# Antibody substitutions against an ABM domain-containing protein

The target is an ABM domain-containing protein: MTLKQPVTHLAFIRASSGRSAELGARLRDLLEPSLRTPGCLSFTVQRSQADADLWLLSGSWQDQQAMSGYFASPTLEVFGELVQAQVVSSLDLHTFD

The starting binder is an antibody Fv: VH: QVQLQESGPGLVKPSETLSLTCTVSGFPDILASYHWVRQAPGKGLEWLGVIILRDITHYNTPFTSRLTISVDTSKNQFSLKLSSVTAADTAVYYCARDEDNYRIHWGQGTLVTVSS VL: EIVLTQSPDFQSVTPKEKVTITCRASQSVSSYLHWYQQKPDQSPKLLIKHASTLVSGIPSRFSGSGSGTDFTLTINSLEAEDAATYYCQQTFTGHRTFGQGTKLEIK

The predicted pose of the binder on its target:
Amino acid sequence: MTLKQPVTHLAFIRASSGRSAELGARLRDLLEPSLRTPGCLSFTVQRSQADADLWLLSGSWQDQQAMSGYFASPTLEVFGELVQAQVVSSLDLHTFD
Amino acid sequence: QVQLQESGPGLVKPSETLSLTCTVSGFPDILASYHWVRQAPGKGLEWLGVIILRDITHYNTPFTSRLTISVDTSKNQFSLKLSSVTAADTAVYYCARDEDNYRIHWGQGTLVTVSS
Amino acid sequence: EIVLTQSPDFQSVTPKEKVTITCRASQSVSSYLHWYQQKPDQSPKLLIKHASTLVSGIPSRFSGSGSGTDFTLTINSLEAEDAATYYCQQTFTGHRTFGQGTKLEIK
């Protein structure tokens, strides 16, 4: 018997100077694919009220395997593109059980 | 130019832990994914697992209880530990790094034999 | 888990012939299907990525096609150096899988 233990992640993503609107658009494009990923319970994209360059991605997943599978999937290849294009200046990921 | 080099003991006793390290030349991209793949003699390729973002791991189902993949970014290395090995774990072990858009690089592979 | 089934398992071929290898996925992998060549005692060598994109440095006699569940690797005019084992791999999920392999030998 496998116990389902929901897990969550918070990703704090900082836009490079002048690139926040572009970052936000690309992050919002992740909403529908992420919500359709097996085991996704919720997924949100929010911008900091105090710092226009700071974005928060939050997700809840049915268990650790669902979350880790999502992180390893090609859905997130967009982050590699954004880092290479210098749209993202930092990424800080925290996971919770 | 990216190069990967596996290292570790070529002979491991049954019930012990197989431990391998992959050294990546150049600067690792924090968003790249780091994989272990193995191939038993005369058999096909078997994906073992991946580590991303330094500490998020996803393992192939048969290995979830025995496999640990880890990263030491200060040494440009990632590692594999496979516990409680048997003769069935005898294989060539490959490390691989996948950058964005499936830009993948493979190590040369190292044979690990599990024998008394 | 997505199972990839290759066909044939083994084929003995004459130089200059056209060779076709298929890979069938147990569920859709979109275009996240890649082809490898592996010769004895060597690391796998990527030939085709994302179903049909030829990797830089790979001879143009190699091509790939397909999407969803049915994929094909084609070698148009086989060379002796193409004797090898060929694998498909899917990366549609974070849980990557390989096909069982297709061995090509020269007659």

Binder residues carry H: for the heavy chain or L: for the light chain, and unprefixed residues belong to the target. Numbering is sequential along each chain. All structures and binding outcomes here are predictions from modeling, not measurements.

## The site

The site is mostly helical. In the starting design, CDR-H2 places H:Ile52 against Phe71, and H:Ile56 against Ser68, Phe71 and the strand residue Leu93. H:His58 lies along Gln65, Ser68 and Gly69, hydrogen-bonding to Ser68 and the Gly69 backbone. H:Leu31 meets Phe79 and Val83, while L:Tyr32 rests on Pro74.

Each step is built on, and compared with, the reference: the best design so far.

## Step 1: H:Y102L

H:Tyr102, in CDR-H3, has no lasting contact with the target. With H:Y102L, the binder is expected to bind more tightly, and this variant becomes the reference.

The leucine has no lasting contact either, but H:His58 now reaches Ala72, and L:Arg96 hydrogen-bonds to the Ala72 backbone. The benefit may be indirect, through the way the loops settle.

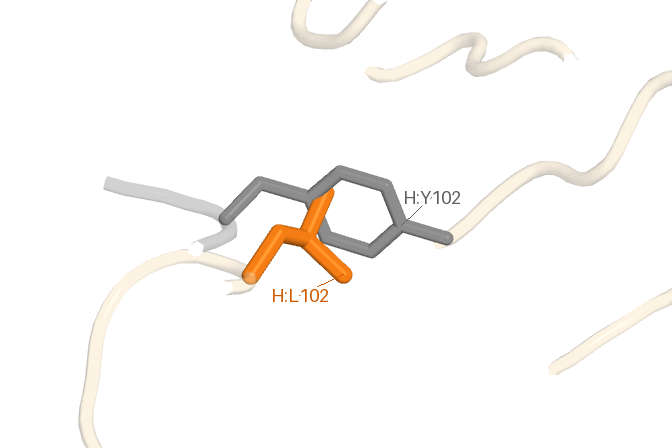
H:Y102L is shown with the old side chain gray and the new one orange, and no target residue (blue in other close-ups) is near enough to draw. Here and below, any dashes link polar atoms that lie close in one sampled model; the description keeps to bonds found in a majority of the models.

## Step 2: H:I52L

H:Ile52 sits against Phe71. With H:I52L, predicted affinity increases, and the substitution is kept.

Leucine retains Phe71 and adds Ala72. Moving the branch farther from the backbone probably fits this nonpolar patch better at no cost in hydrophobicity.

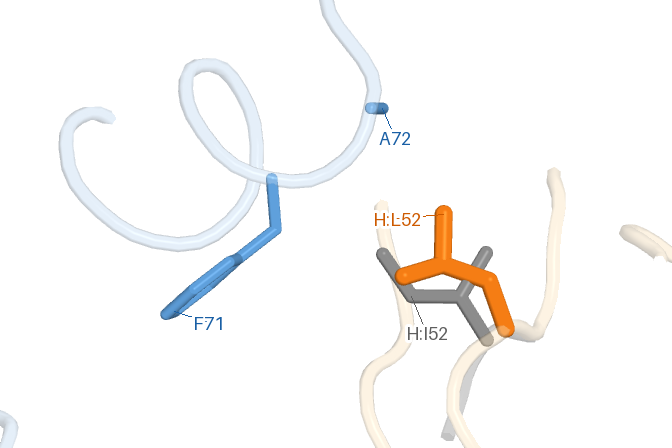
H:I52L is shown with target Phe71 and Ala72.

## Step 3: L:R96Y

L:Arg96, in CDR-L3, hydrogen-bonds to the Ala72 backbone. Should L:R96Y be made, recognition is predicted to continue about unaltered, so the reference stays.

Tyrosine makes no persistent contact, which suggests that the arginine's bond brings little net benefit.

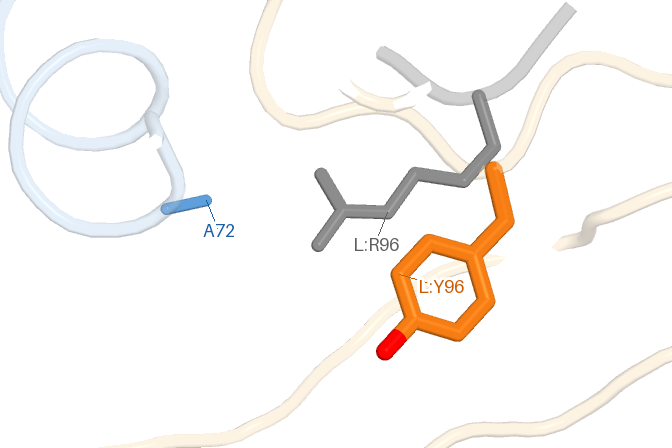
L:R96Y is shown with target Ala72.

## Step 4: L:G94Q

L:Gly94, also in CDR-L3, grazes Gly69, Ala72 and Ser73. The L:G94Q variant is predicted to be a far weaker binder than the reference and is set aside.

No reliable bound arrangement emerges. There may be no room for a side chain so near the helix, or the loop may need glycine's backbone freedom.

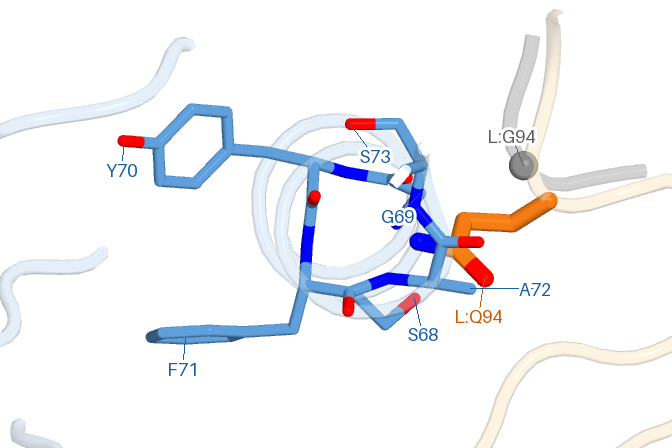
L:G94Q is laid onto the reference pose beside target Ser68 through Ser73.

## Step 5: H:I56P and H:Y59F

H:Ile56 contacts Ser68 and Phe71, while H:Tyr59 only brushes Gln65. With H:I56P and H:Y59F, the modeled association seems to deteriorate sharply, and neither is kept.

The variant cannot be placed with confidence. Proline restricts the backbone and phenylalanine removes a hydroxyl, but this step cannot separate their effects.

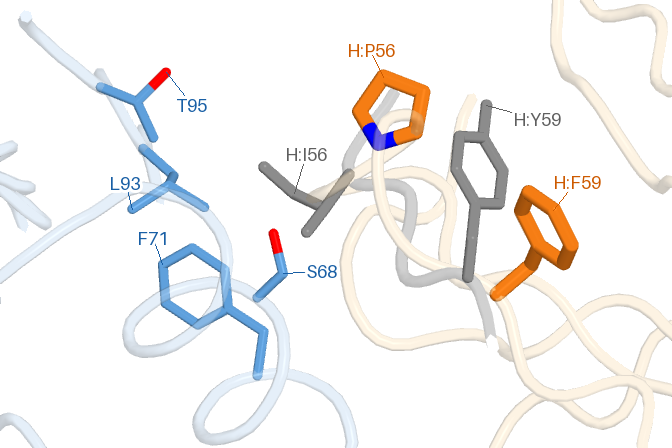
H:I56P and H:Y59F are shown with target Ser68, Phe71, Leu93 and Thr95.

## Step 6: L:Y32I

L:Tyr32, in CDR-L1, lies against Pro74. For variant L:Y32I, predicted affinity is far lower than for the reference, so tyrosine stays.

The binding pose becomes uncertain. Aromatic faces pair well with proline rings, and branched isoleucine probably cannot supply that flat surface.

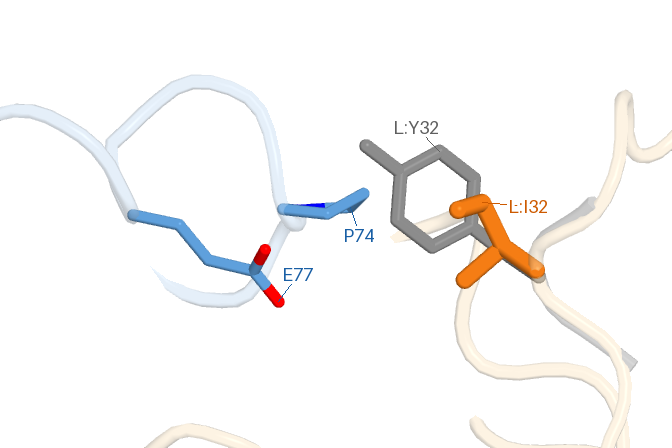
L:Y32I is laid onto the reference pose beside target Pro74 and Glu77.

## Step 7: H:D100S

H:Asp100, in CDR-H3, makes glancing contact with Gln84. With H:D100S, the binder is expected to bind more tightly, giving a new reference.

Serine only skims Glu77 and Gly80. Removing a negative charge near Glu77 is a likelier explanation than added packing.

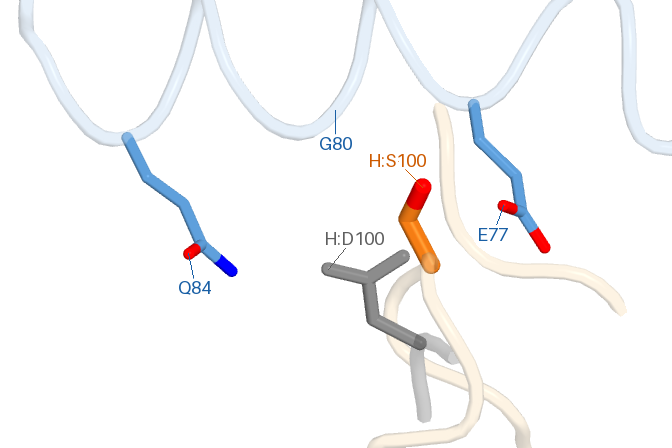
H:D100S is shown with target Glu77, Gly80 and Gln84.

## Step 8: H:D98I and H:I104Q

Neither H:Asp98 nor H:Ile104, both in CDR-H3, consistently touches the target. When H:D98I and H:I104Q are made together, predicted affinity increases, and both are carried forward.

The new residues also lack stable contacts. Elsewhere, H:Leu52 and H:Leu53 gain Leu76 and H:Leu102 reaches Glu77, while H:Leu31 loses Phe79. The pair may reshape CDR-H3 and shift the binder's seating, though neither substitution can be credited alone.

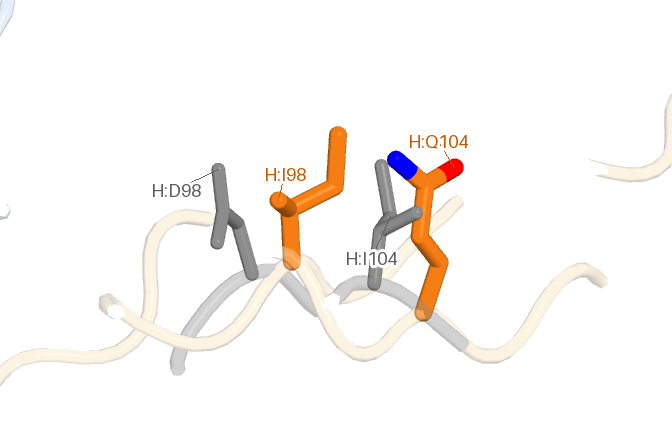
H:D98I and H:I104Q are shown with no target residue near enough to draw.

## Step 9: H:H58F and L:H95P

H:His58 covers Gln65, Ser68, Gly69 and Ala72, with hydrogen bonds to Ser68 and the Gly69 backbone. L:His95, in CDR-L3, grazes Gln65. Should H:H58F and L:H95P be made, recognition is predicted to deteriorate greatly, so the reference stands.

Phenylalanine preserves the packing but cannot form the hydrogen bonds, and the proline has no lasting contact. The Leu76 and Glu77 contacts from step 8 disappear, while H:Leu31 regains Phe79. Lost hydrogen bonding is a plausible cause, but proline may also distort CDR-L3.

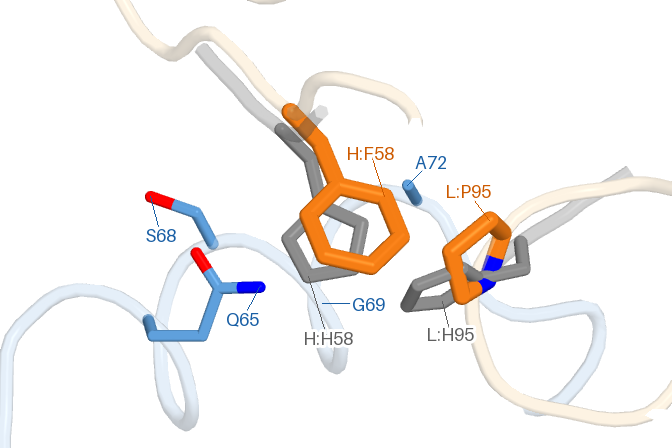
H:H58F and L:H95P are shown with target Gln65, Ser68, Gly69 and Ala72.

## Step 10: H:H58A and H:S100A

H:His58 holds the same stretch of helix, and H:Ser100 lightly touches Leu76, Glu77 and Gly80. The variant with H:H58A and H:S100A is a weaker predicted binder than the reference and is dropped.

H:Ala58 merely brushes Ser68 and Ala72, H:Ala100 keeps the serine's light contacts, and H:Leu31 regains Phe79. This points toward the missing histidine, although the paired change does not isolate it.

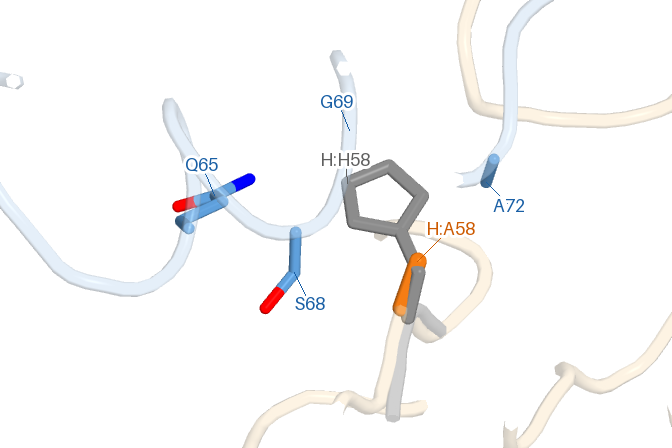
H:H58A is shown with target Gln65, Ser68, Gly69 and Ala72.

## Step 11: H:L53Q

H:Leu53, in CDR-H2, nestles against Phe71, Leu76 and Leu93. With H:L53Q, the modeled association seems to deteriorate, so leucine remains.

Glutamine keeps only Leu93, while H:Leu52 loses Leu76 and H:Leu102 loses Glu77. A polar amide probably suits this hydrophobic patch poorly.

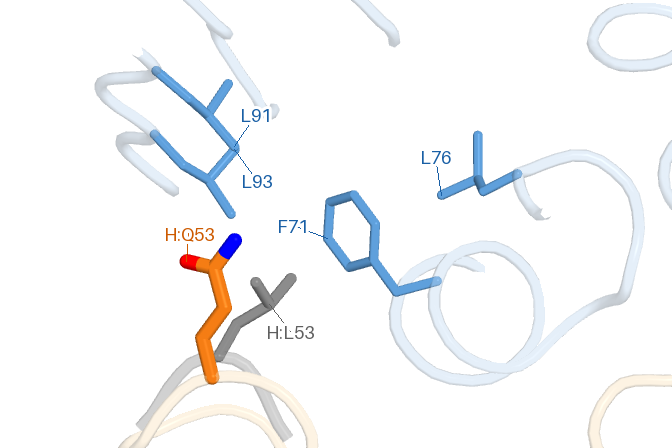
H:L53Q is shown with target Phe71, Leu76, Leu91 and Leu93.

## Step 12: H:S100P

H:Ser100 skims Leu76, Glu77 and Gly80. For variant H:S100P, predicted affinity is similar to that of the reference, which is unchanged.

Proline settles against Gly80, but H:Leu102 loses Glu77, and these changes may cancel. Like serine, proline puts no negative charge here.

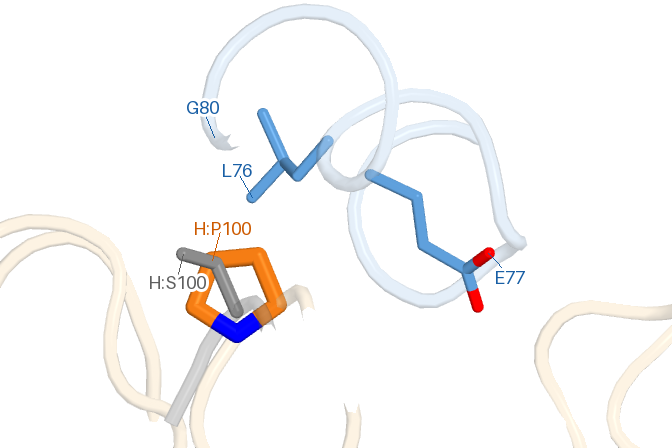
H:S100P is shown with target Leu76, Glu77 and Gly80.

## Step 13: H:I56L

H:Ile56 rests on Ser68 and Phe71. With H:I56L, the binder is expected to bind about as tightly, and the reference keeps isoleucine.

Leucine touches the same residues, although H:Leu52 loses Leu76 and H:Leu102 loses Glu77. An aliphatic side chain of equal size appears sufficient.

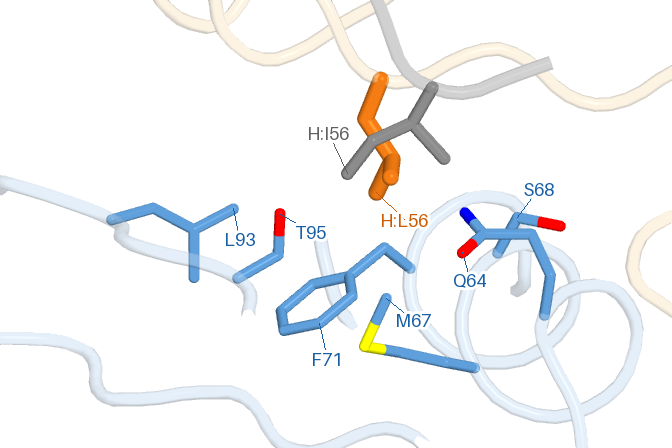
H:I56L is shown with target residues including Ser68, Phe71 and Leu93.

## Step 14: L:G94Y

L:Gly94 lies just within reach of Gly69, Ala72 and Ser73. In the event of L:G94Y, predicted affinity decreases steeply, so glycine is retained.

As with glutamine, no dependable pose results. The same outcome from an amide and an aromatic ring suggests a constraint of space or backbone shape.

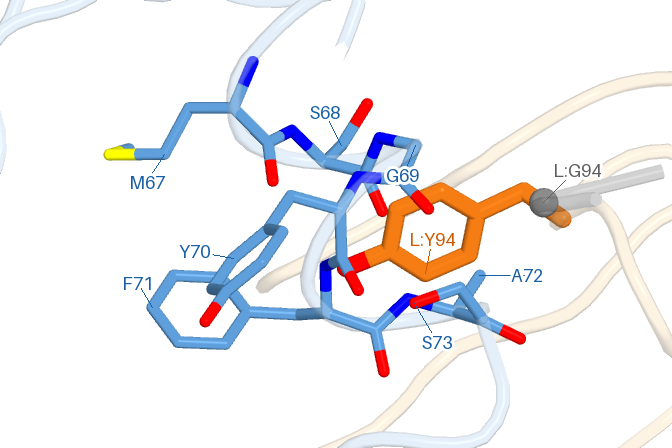
L:G94Y is laid onto the reference pose beside target Met67 through Ser73.

## Step 15: H:I56Y

H:Ile56 offers a compact side chain to Ser68 and Phe71. Should H:I56Y be made, recognition is predicted to deteriorate greatly, and the reference stays.

Tyrosine keeps Phe71 and reaches Thr95, adding a hydrogen bond there. However, it gives up Ser68, and H:Leu53 loses Leu76. The larger ring probably disturbs the fit of CDR-H2 by more than the new bond repays.

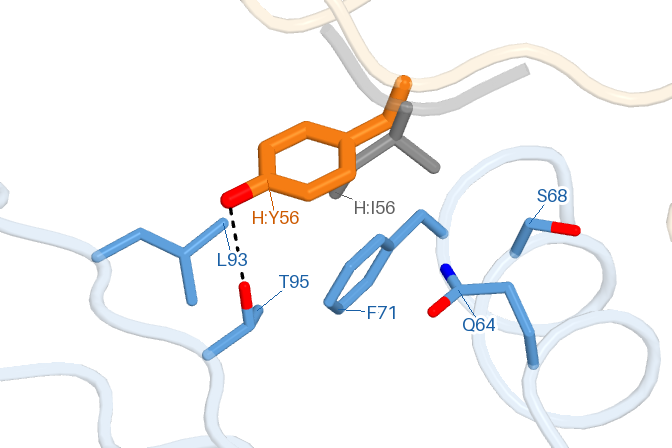
H:I56Y is shown with target residues including Ser68, Phe71 and Thr95.

## Step 16: H:I56P

H:Ile56, still against Ser68 and Phe71, now becomes proline with no accompanying change. The H:I56P variant is predicted to be a far weaker binder than the reference and is not kept.

Its placement is again uncertain. Proline alone is thus enough for a loss like that in step 5, perhaps because it bends CDR-H2 or removes a backbone hydrogen-bond donor.

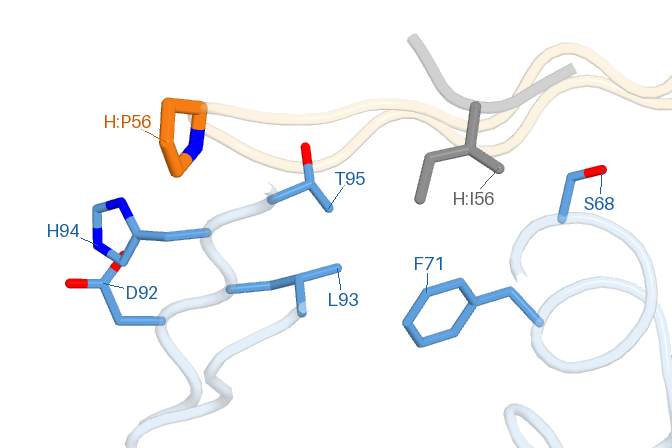
H:I56P is laid onto the reference pose beside target residues including Ser68, Phe71 and Leu93.

## The final design

The best design is the reference from step 8, carrying H:I52L, H:D98I, H:D100S, H:Y102L and H:I104Q. It is predicted to bind far better than the start.

Its sequence is: VH: QVQLQESGPGLVKPSETLSLTCTVSGFPDILASYHWVRQAPGKGLEWLGVILLRDITHYNTPFTSRLTISVDTSKNQFSLKLSSVTAADTAVYYCARIESNLRQHWGQGTLVTVSS VL: EIVLTQSPDFQSVTPKEKVTITCRASQSVSSYLHWYQQKPDQSPKLLIKHASTLVSGIPSRFSGSGSGTDFTLTINSLEAEDAATYYCQQTFTGHRTFGQGTKLEIK

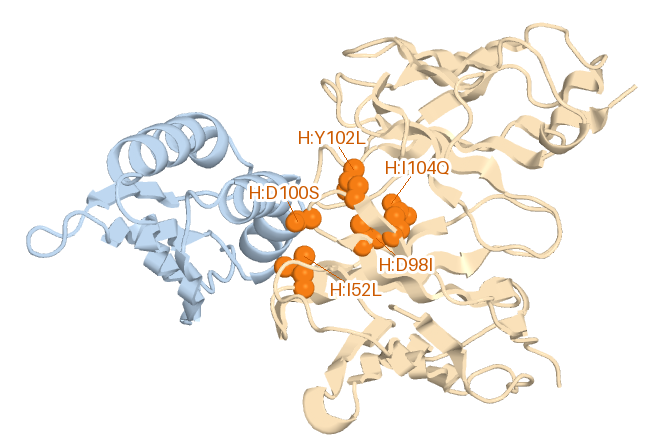
The final complex is shown with the target pale blue, the binder pale orange and the side chains that differ from the start as orange spheres.

## What this target wants from a binder

CDR-H2 carries most of the confidently modeled interface. The predictions favor H:Leu52 and H:Leu53 on the hydrophobic patch around Phe71 and Leu76, with isoleucine or leucine at H:56. Beside that patch they appear to favor polar partners: H:His58 hydrogen-bonds to Ser68 and the Gly69 backbone, and the H:Thr57 backbone bonds to Ser68.

In the light chain, they favor aromatic L:Tyr32 against Pro74 and glycine at L:94. L:His50 hydrogen-bonds to Glu77, though its importance is untested, while L:Arg96 can give way to tyrosine. In CDR-H3, they favor uncharged serine or proline at H:100, H:Leu102 against Glu77, and the pair H:Ile98 and H:Gln104, which probably acts indirectly.

The predictions argue against large side chains at L:94, isoleucine at L:32, proline or tyrosine at H:56, glutamine at H:53 and aspartate at H:100. Replacing H:His58 also looks costly, although that evidence comes only from paired substitutions.